Target: EKC/KEOPS complex subunit CGI121, from Dothideomycetidae (the sequence may be one domain of it)

Target sequence: MEVITLPHLEQHPLSVCLFRNVQNAAFLRQQLLQANHDFEYAFLDASVLLSRTHVLAACFRAITDVLHARLKSHNVHSEIVFALSPNNNIADSFRRFGISDQSTNILAIKVGGDASQIEAHLMQHVQGTPVLFTDATLQTMRDPARIRKIYRVDVASKEAEAFILGTMALKGS

Starting binder sequence: NLEETRKEFEKALNKVVARLSSSKGGKKTFKLRDSEDEDEDDGVGYVDKEEVEFYVELMVEERSQ

The two are predicted to dock like this:
Amino acid sequence: MEVITLPHLEQHPLSVCLFRNVQNAAFLRQQLLQANHDFEYAFLDASVLLSRTHVLAACFRAITDVLHARLKSHNVHSEIVFALSPNNNIADSFRRFGISDQSTNILAIKVGGDASQIEAHLMQHVQGTPVLFTDATLQTMRDPARIRKIYRVDVASKEAEAFILGTMALKGS
Amino acid sequence: NLEETRKEFEKALNKVVARLSSSKGGKKTFKLRDSEDEDEDDGVGYVDKEEVEFYVELMVEERSQ
Repeated sequence: MEVITLPHLEQHPLSVCLFRNVQNAAFLRQQLLQANHDFEYAFLDASVLLSRTHVLAACFRAITDVLHARLKSHNVHSEIVFALSPNNNIADSFRRFGISDQSTNILAIKVGGDASQIEAHLMQHVQGTPVLFTDATLQTMRDPARIRKIYRVDVASKEAEAFILGTMALKGS
Repeated sequence: NLEETRKEFEKALNKVVARLSSSKGGKKTFKLRDSEDEDEDDGVGYVDKEEVEFYVELMVEERSQ
């Protein structure tokens, strides 16, 4: 698990854990649907994540939406999912970036809280192999065709990351 | 460096706006704004300067690793 502090948001650390070969995505998804307060995480399907920067930009947007009282969804974790989307449809965001019952590579994110407790809870409840949250690992998990369909960008382009970030930034303007 | 990354990101924003203009038939470019004081629908996409600066800073930070 990695603890990340974003520029100018040091009071809102991120606990981030990338899991390979998850066997219980349906269980994790059910906890979110039941609004189980013990499972206040963002669970993202890693197949649609381009890079670390792509994920962290969404986290930044979500935290600032909380701080400025402009949430479009229910909480900071659902706002991360919404911030990734190129459109303003909340249900679309969860369909595209949230986990399904069939998701196998999952990124878990929690804003704030106690990192030791978060790590213990994730390791207890996610039946998958924790791996390093790196661009190299994400490249092994992502589906370029899905990303292209979502953002209308060629993942192989050197400009893909900047274009995706620009799309996310312009969504709320 | 920071300035090069900012120029790269601004070029990407212009490409996004160009795509939006061709599909929506309205926006030709974007402008940075300091706050939410002015909400003009003049065919220009607005992006918070604060948000642009954070994205650029984030890109620089992640690329230095």

All structures and all effects of sequence changes described here were computed with a structure prediction model; none was measured.

**Variant 1: G45L**

The first mutation, G45L, was placed in the second strand of the binder. G45 has no side chain beyond a hydrogen and made no steady contact with the target. The variant outperformed the starting design in silico, and G45L was carried forward in the reference. In the model, L45 packed against target S173, near the end of the target chain. The likely reason for the gain is that leucine supplied nonpolar surface where glycine had offered none.

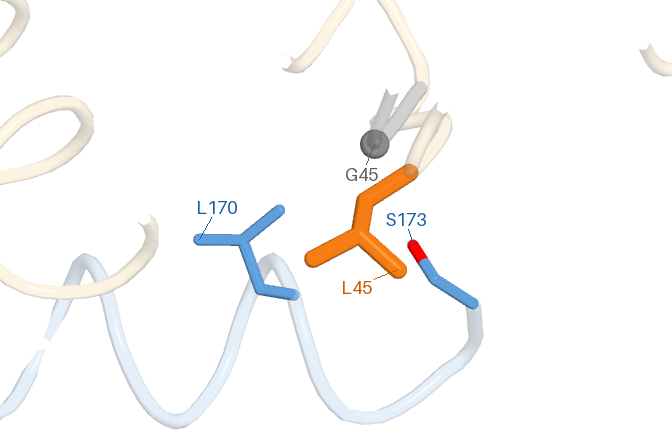
Close-up of G45L, with the old side chain in gray, the new one in orange and target residues L170 and S173 in blue. Only one of the repeated predictions is pictured each time, with dashes for its possible hydrogen bonds; some don't hold up in repeat predictions, and the text doesn't count them.

**Variant 2: K15L, V16P, D48L, E57K**

Four mutations were combined. In the first helix, K15 lay against target F163, and V16 was buried among F163, G166, T167 and L170. In the second strand, D48 formed a salt bridge with target R70. In the second helix, E57 hydrogen-bonded to target H8. The modelled interface deteriorated severely, and the reference was unchanged. None of the four new side chains could be placed with confidence, so their contacts cannot be described. Proline fits poorly inside a helix, which makes V16P a plausible contributor, but the loss cannot be assigned to any one mutation.

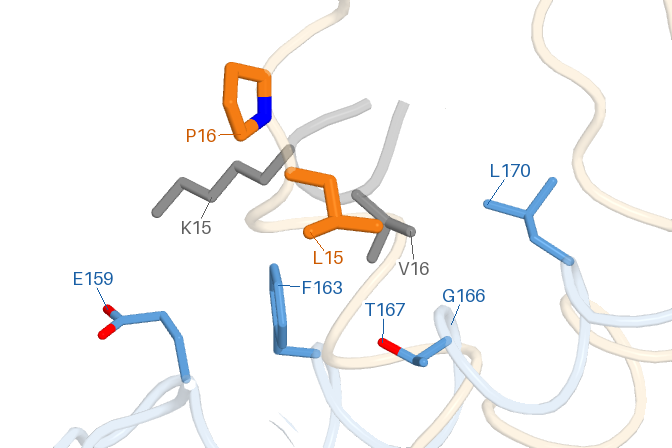
Close-up of V16P and K15L, laid onto the earlier design's pose, with target residues E159, F163, G166, T167 and L170.

**Variant 3: V16I, E50Q, F54L, R63L**

This variant changed one residue of the first helix and three of the second. V16 touched target F163, G166, T167 and L170. E50 made only marginal contact with F60 and H68, F54 packed against L6, P7 and F60, and R63 formed a salt bridge with target E161. A large predicted loss followed, and the reference stayed as it was. I16 kept all four of the valine's contacts, and L54 kept P7 and F60 but not L6. Q50 remained marginal, while L63 found no steady partner. The hydrogen bond from the R19 side chain to the backbone of target Y151 also disappeared. Losing the R63 charge pair may have contributed, although the mutations were not separated here.

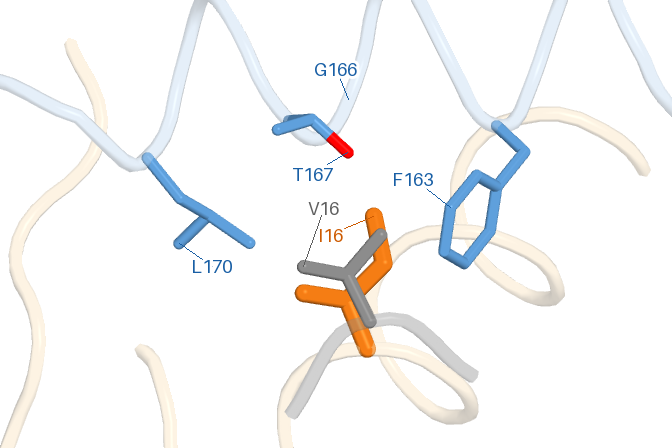
Close-up of V16I with target residues F163, G166, T167 and L170.

**Variant 4: M59R**

M59, in the second helix, packed against target L165. Its replacement by arginine was tested alone, and the variant underperformed the reference in silico. R59 gained a salt bridge with target E161, yet neighboring contacts shifted: Y55 lost A57 and A169, and L58 lost A57, while F54 picked up L56 and A57. The new charge pair apparently did not repay the loss of a nonpolar side chain beside L165.

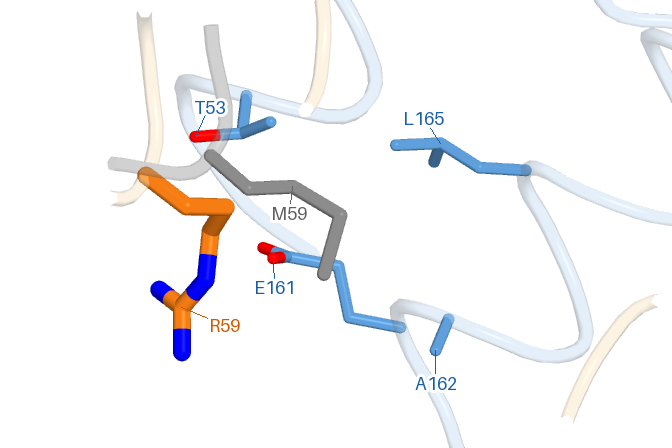
Close-up of M59R with target residues T53, E161, A162 and L165.

**Variant 5: A12P**

A12 sits in the first helix, where its small side chain rested on target A162. The single mutation A12P is expected to hurt binding badly, and it was not retained. The model gave no reliable position for P12, so no new contacts can be reported. The probable cause is proline's disruption of the helix that carries this side of the interface.

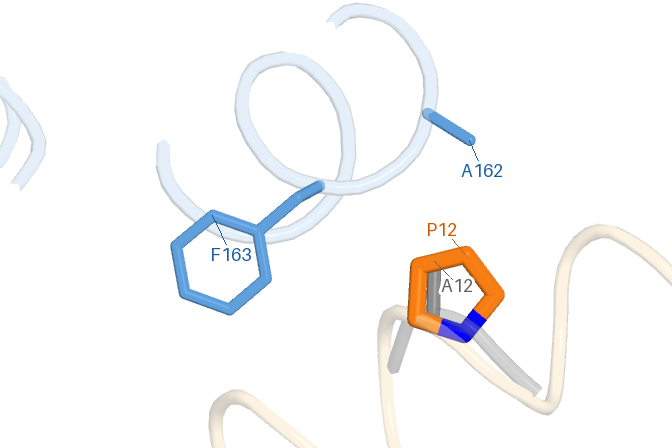
Close-up of A12P with target residues A162 and F163.

**Variant 6: F54L**

F54L was now tested without companions. In the reference, F54 packed against target L6, P7 and F60 from the second helix. The prediction was essentially level with the reference, which was kept. L54 retained P7 and F60 but gave up L6. Elsewhere, F9 gained A162, the backbone of S35 gained a hydrogen bond to target R70, R33 came near R70 with the same charge, and L58 lost A57. Leucine, though smaller and not aromatic, still offered a nonpolar surface, which may be why little changed. This mutation alone therefore does not account for the collapse of variant 3.

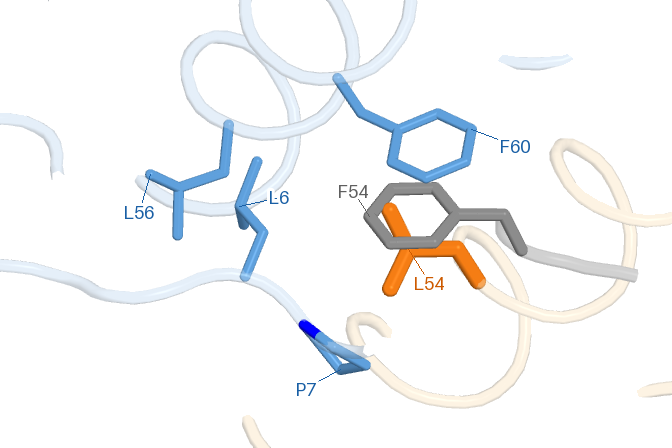
Close-up of F54L with target residues L6, P7, L56 and F60.

**Variant 7: V16T, D39T, E51I, E57M**

Of these four positions, V16 packed against target F163, G166, T167 and L170, and D39, in a loop, touched nothing steadily. In the second helix, E51 lay along R61 and A169 and formed a salt bridge with R61, while E57 hydrogen-bonded to H8. Taken together, the mutations left the predicted interface about where it had been, and none was carried forward. T16 kept only L170, T39 still had no partner, I51 touched F60, R61 and A169, and M57 packed against P7. Gains and losses may have offset one another, but this combination cannot show which mutation did what.

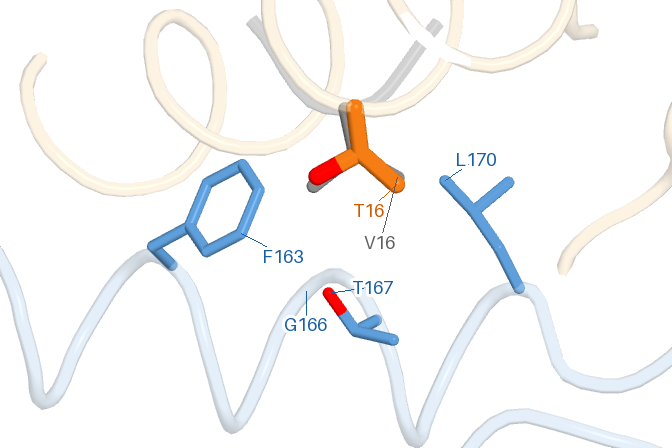
Close-up of V16T with target residues F163, G166, T167 and L170.

**Variant 8: V16I**

Here V16I stood alone against the same reference, in which V16 already filled the pocket formed by target F163, G166, T167 and L170. No meaningful change was predicted, and valine stayed in the reference. I16 made the same four contacts. L45 and V47 both gained L170, whereas R19 lost its hydrogen bond to the backbone of Y151. The two side chains are both branched and nonpolar, differing by one carbon, which is consistent with the flat result.

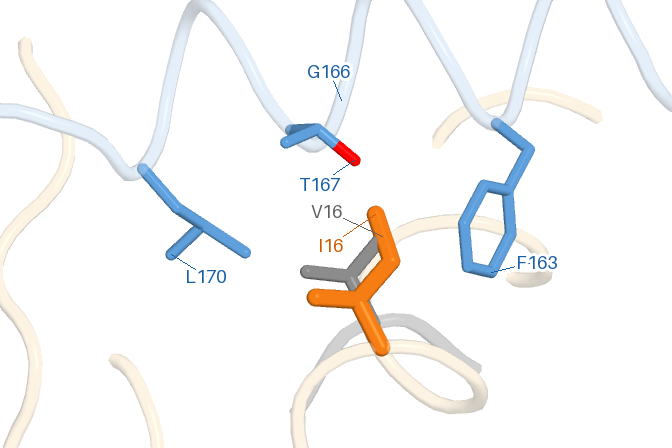
Close-up of V16I with target residues F163, G166, T167 and L170.

**Variant 9: E51I**

E51, in the second helix, packed against target R61 and A169 and paired its charge with R61. Replacing it with isoleucine, with no other change, gave a predicted gain, and E51I joined G45L in the reference. The salt bridge was lost, but I51 still packed against R61 and A169, and V47 additionally reached L170. A nonpolar side chain probably suits the surface around A169 better than a charged one, enough to outweigh the lost pairing.

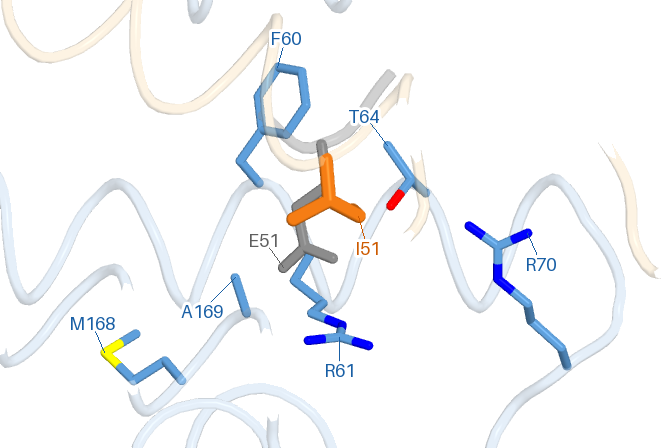
Close-up of E51I with target residues F60, R61, T64, R70, M168 and A169.

**Variant 10: V16I**

V16I was tested again, this time on the reference containing I51. V16 still contacted target F163, G166, T167 and L170. Once more the variant was predicted to be on a par with the reference, which did not change. I16 preserved the four contacts, but K15 lost F163, V47 lost L170, and R19 lost its hydrogen bond to the backbone of Y151. The extra carbon appears to be tolerated in this pocket without being an advantage by itself.

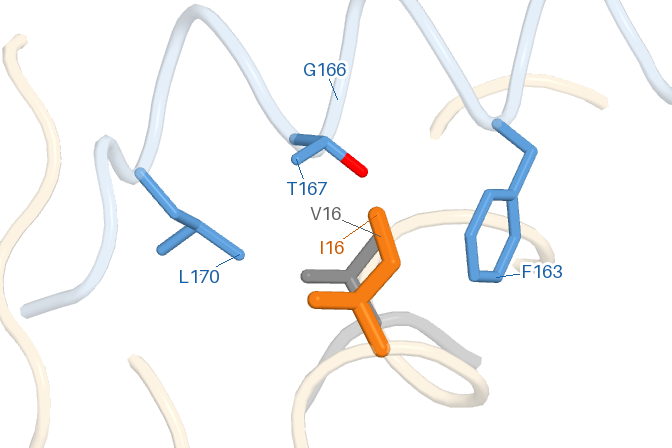
Close-up of V16I, on the reference carrying I51, with target residues F163, G166, T167 and L170.

**Variant 11: M59L**

Position 59 was revisited with a nonpolar replacement. M59 packed against target A162 and L165 in the current reference. M59L is expected to hurt, and methionine was retained. L59 kept L165 and touched E161, but no longer packed against A162. Leucine is shorter than methionine, so reduced reach is a reasonable explanation; polarity is not, since both side chains are nonpolar.

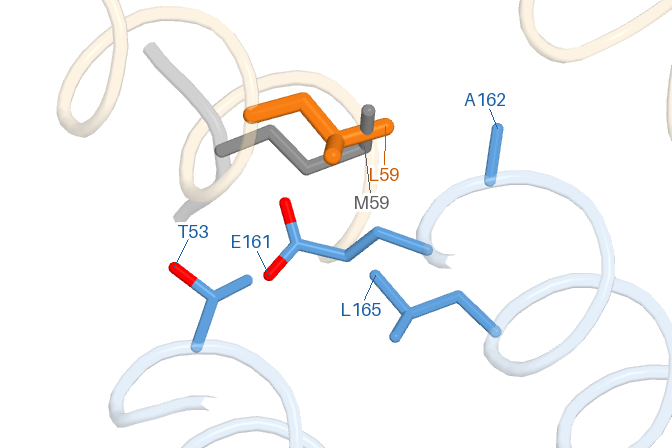
Close-up of M59L with target residues T53, E161, A162 and L165.

**Variant 12: V16I, S23E, L32I, E40I**

V16 again began with target F163, G166, T167 and L170 around it. S23, near the end of the first helix, L32, in the first strand, and E40, in a loop, had no steady target contacts. The modelled interface improved, and all four mutations entered the reference. I16 held the same contacts as valine, and E23 formed a salt bridge with target R152. I32 and I40 remained without partners, while K15 lost F163 and E57 lost its hydrogen bond to H8. The new charge pair is the clearest candidate for the gain, especially as V16I had twice been neutral alone, but S23E was not isolated.

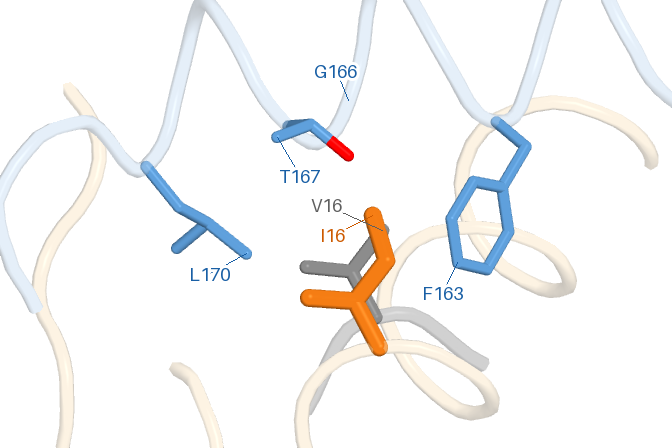
Close-up of V16I, from the variant that also carried S23E, L32I and E40I, with target residues F163, G166, T167 and L170.

**Variant 13: E10K**

E10 lies in the first helix and made no steady contact with the target. Reversing its charge with E10K produced no appreciable predicted change, and the reference kept glutamate. K10 was equally without a partner, in keeping with a position outside the contact surface.

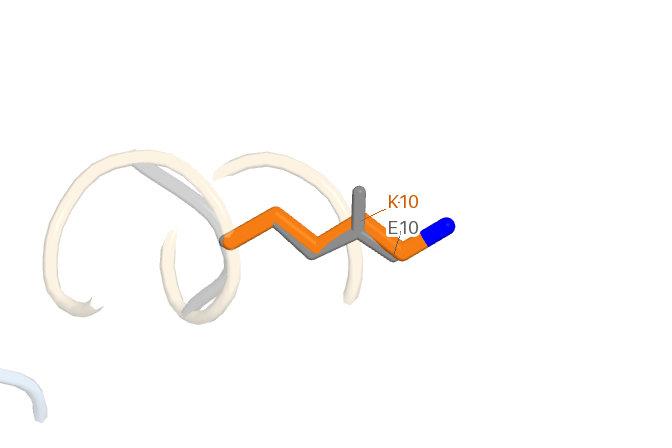
Close-up of E10K, where no target residue is close enough to be drawn.

**Variant 14: E36L, E50A, F54R, E62D**

E36, in a loop, formed a salt bridge with target R70. The other three positions lie in the second helix: E50 packed against F60, F54 against L6, P7 and F60, and E62 against R52 and T53, with a salt bridge to R52. The combination underperformed in silico and was set aside. L36 made little contact with R70, A50 little with F60, and R54 packed against H8 and F60 but lost L6 and P7. D62 no longer paired with R52 and lay near the like-charged D135 and E161. R63 also lost its salt bridge with E161. The loss of several charge pairs offers a likely explanation, with no means of ranking the four mutations.

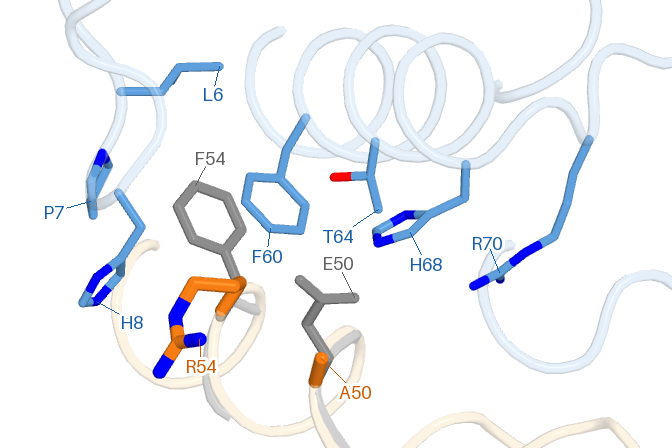
Close-up of F54R and E50A with target residues L6, P7, H8, F60, T64, H68 and R70.

**Variant 15: E8L, L20I, E23K, I51D**

Three of these mutations fell in the first helix: E8 packed against target A162, L20 had no steady contact, and E23 formed its salt bridge with R152. The fourth replaced I51, which packed against F60, R61 and A169 from the second helix. A predicted loss resulted, and the reference stood. L8 kept A162, and I20 remained without a contact. K23 faced R152 with the same charge, while D51 gained a salt bridge with R61 but lost its packing on F60 and A169. L45 also lost S173. Like charges at position 23 and a polar residue at 51 are both plausible causes, though they were not separated.

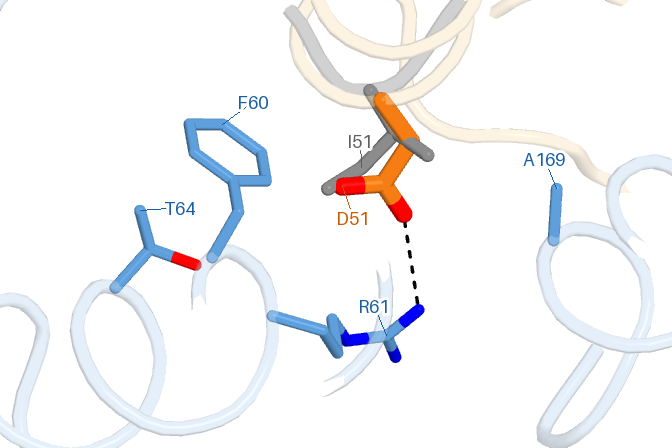
Close-up of I51D with target residues F60, R61, T64 and A169.

**Variant 16: L58Y**

L58, in the second helix, packed against target T53, L56 and A57. With L58Y as the only mutation, the modelled interface deteriorated, so leucine remained. Y58 touched L6, P7, T53 and L56 but lost A57. D48 gained a salt bridge with R70, and E62 lost its packing on T53. The contacts alone do not explain the loss, since several were added; the larger, partly polar tyrosine may simply fit this site less well.

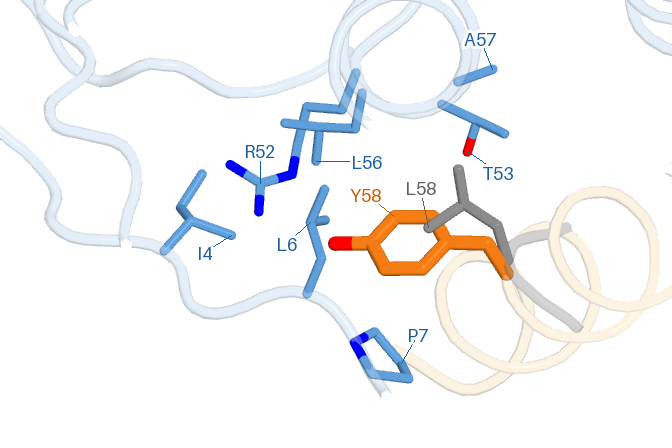
Close-up of L58Y with target residues I4, L6, P7, R52, T53, L56 and A57.

**Final design**

The best design was the reference established by variant 12, carrying V16I, S23E, L32I, E40I, G45L and E51I. It was predicted to be far better than the starting design, with a confidently modelled interface.

Final binder sequence: NLEETRKEFEKALNKIVARLSSEKGGKKTFKIRDSEDEDIDDGVLYVDKEIVEFYVELMVEERSQ

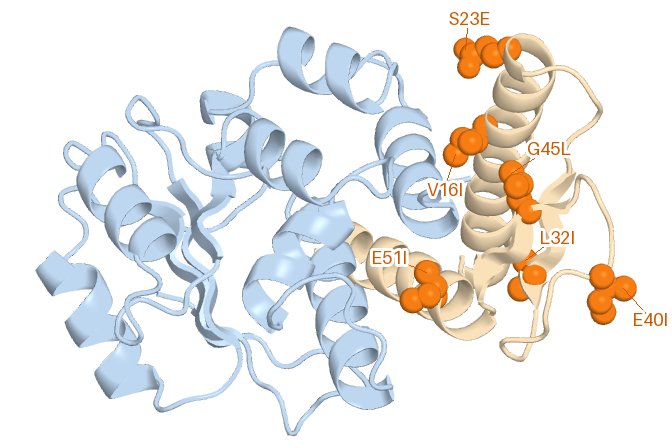
The whole final complex, with the target in pale blue, the binder in pale orange and the side chains that differ from the start as orange spheres.

**What this target favors**

The predictions favor two binder helices that present nonpolar side chains to the target's helices, with charged residues at the edges. In the first helix, position 16 calls for a branched nonpolar residue against F163, G166, T167 and L170; valine and isoleucine served equally well. Position 12 favors small alanine over proline. In the second helix, methionine at 59 was preferred to both arginine and leucine, and leucine at 58 to tyrosine. Isoleucine at 51 was better than glutamate, and aspartate there appeared only in a weaker combination. Position 54 accepted phenylalanine or leucine; arginine was tried only within a losing group. In the second strand, leucine at 45 was better than glycine.

Around this core, the target's R52, R70 and R152 appear to favor acidic partners, supplied by E62, E36 and E23, while its E161 pairs with R63. Support for these pairs is less certain, because every mutation affecting them was tested in a group. The predictions advise against proline within the first helix, against charge in the nonpolar contacts, and against placing like charges opposite each other.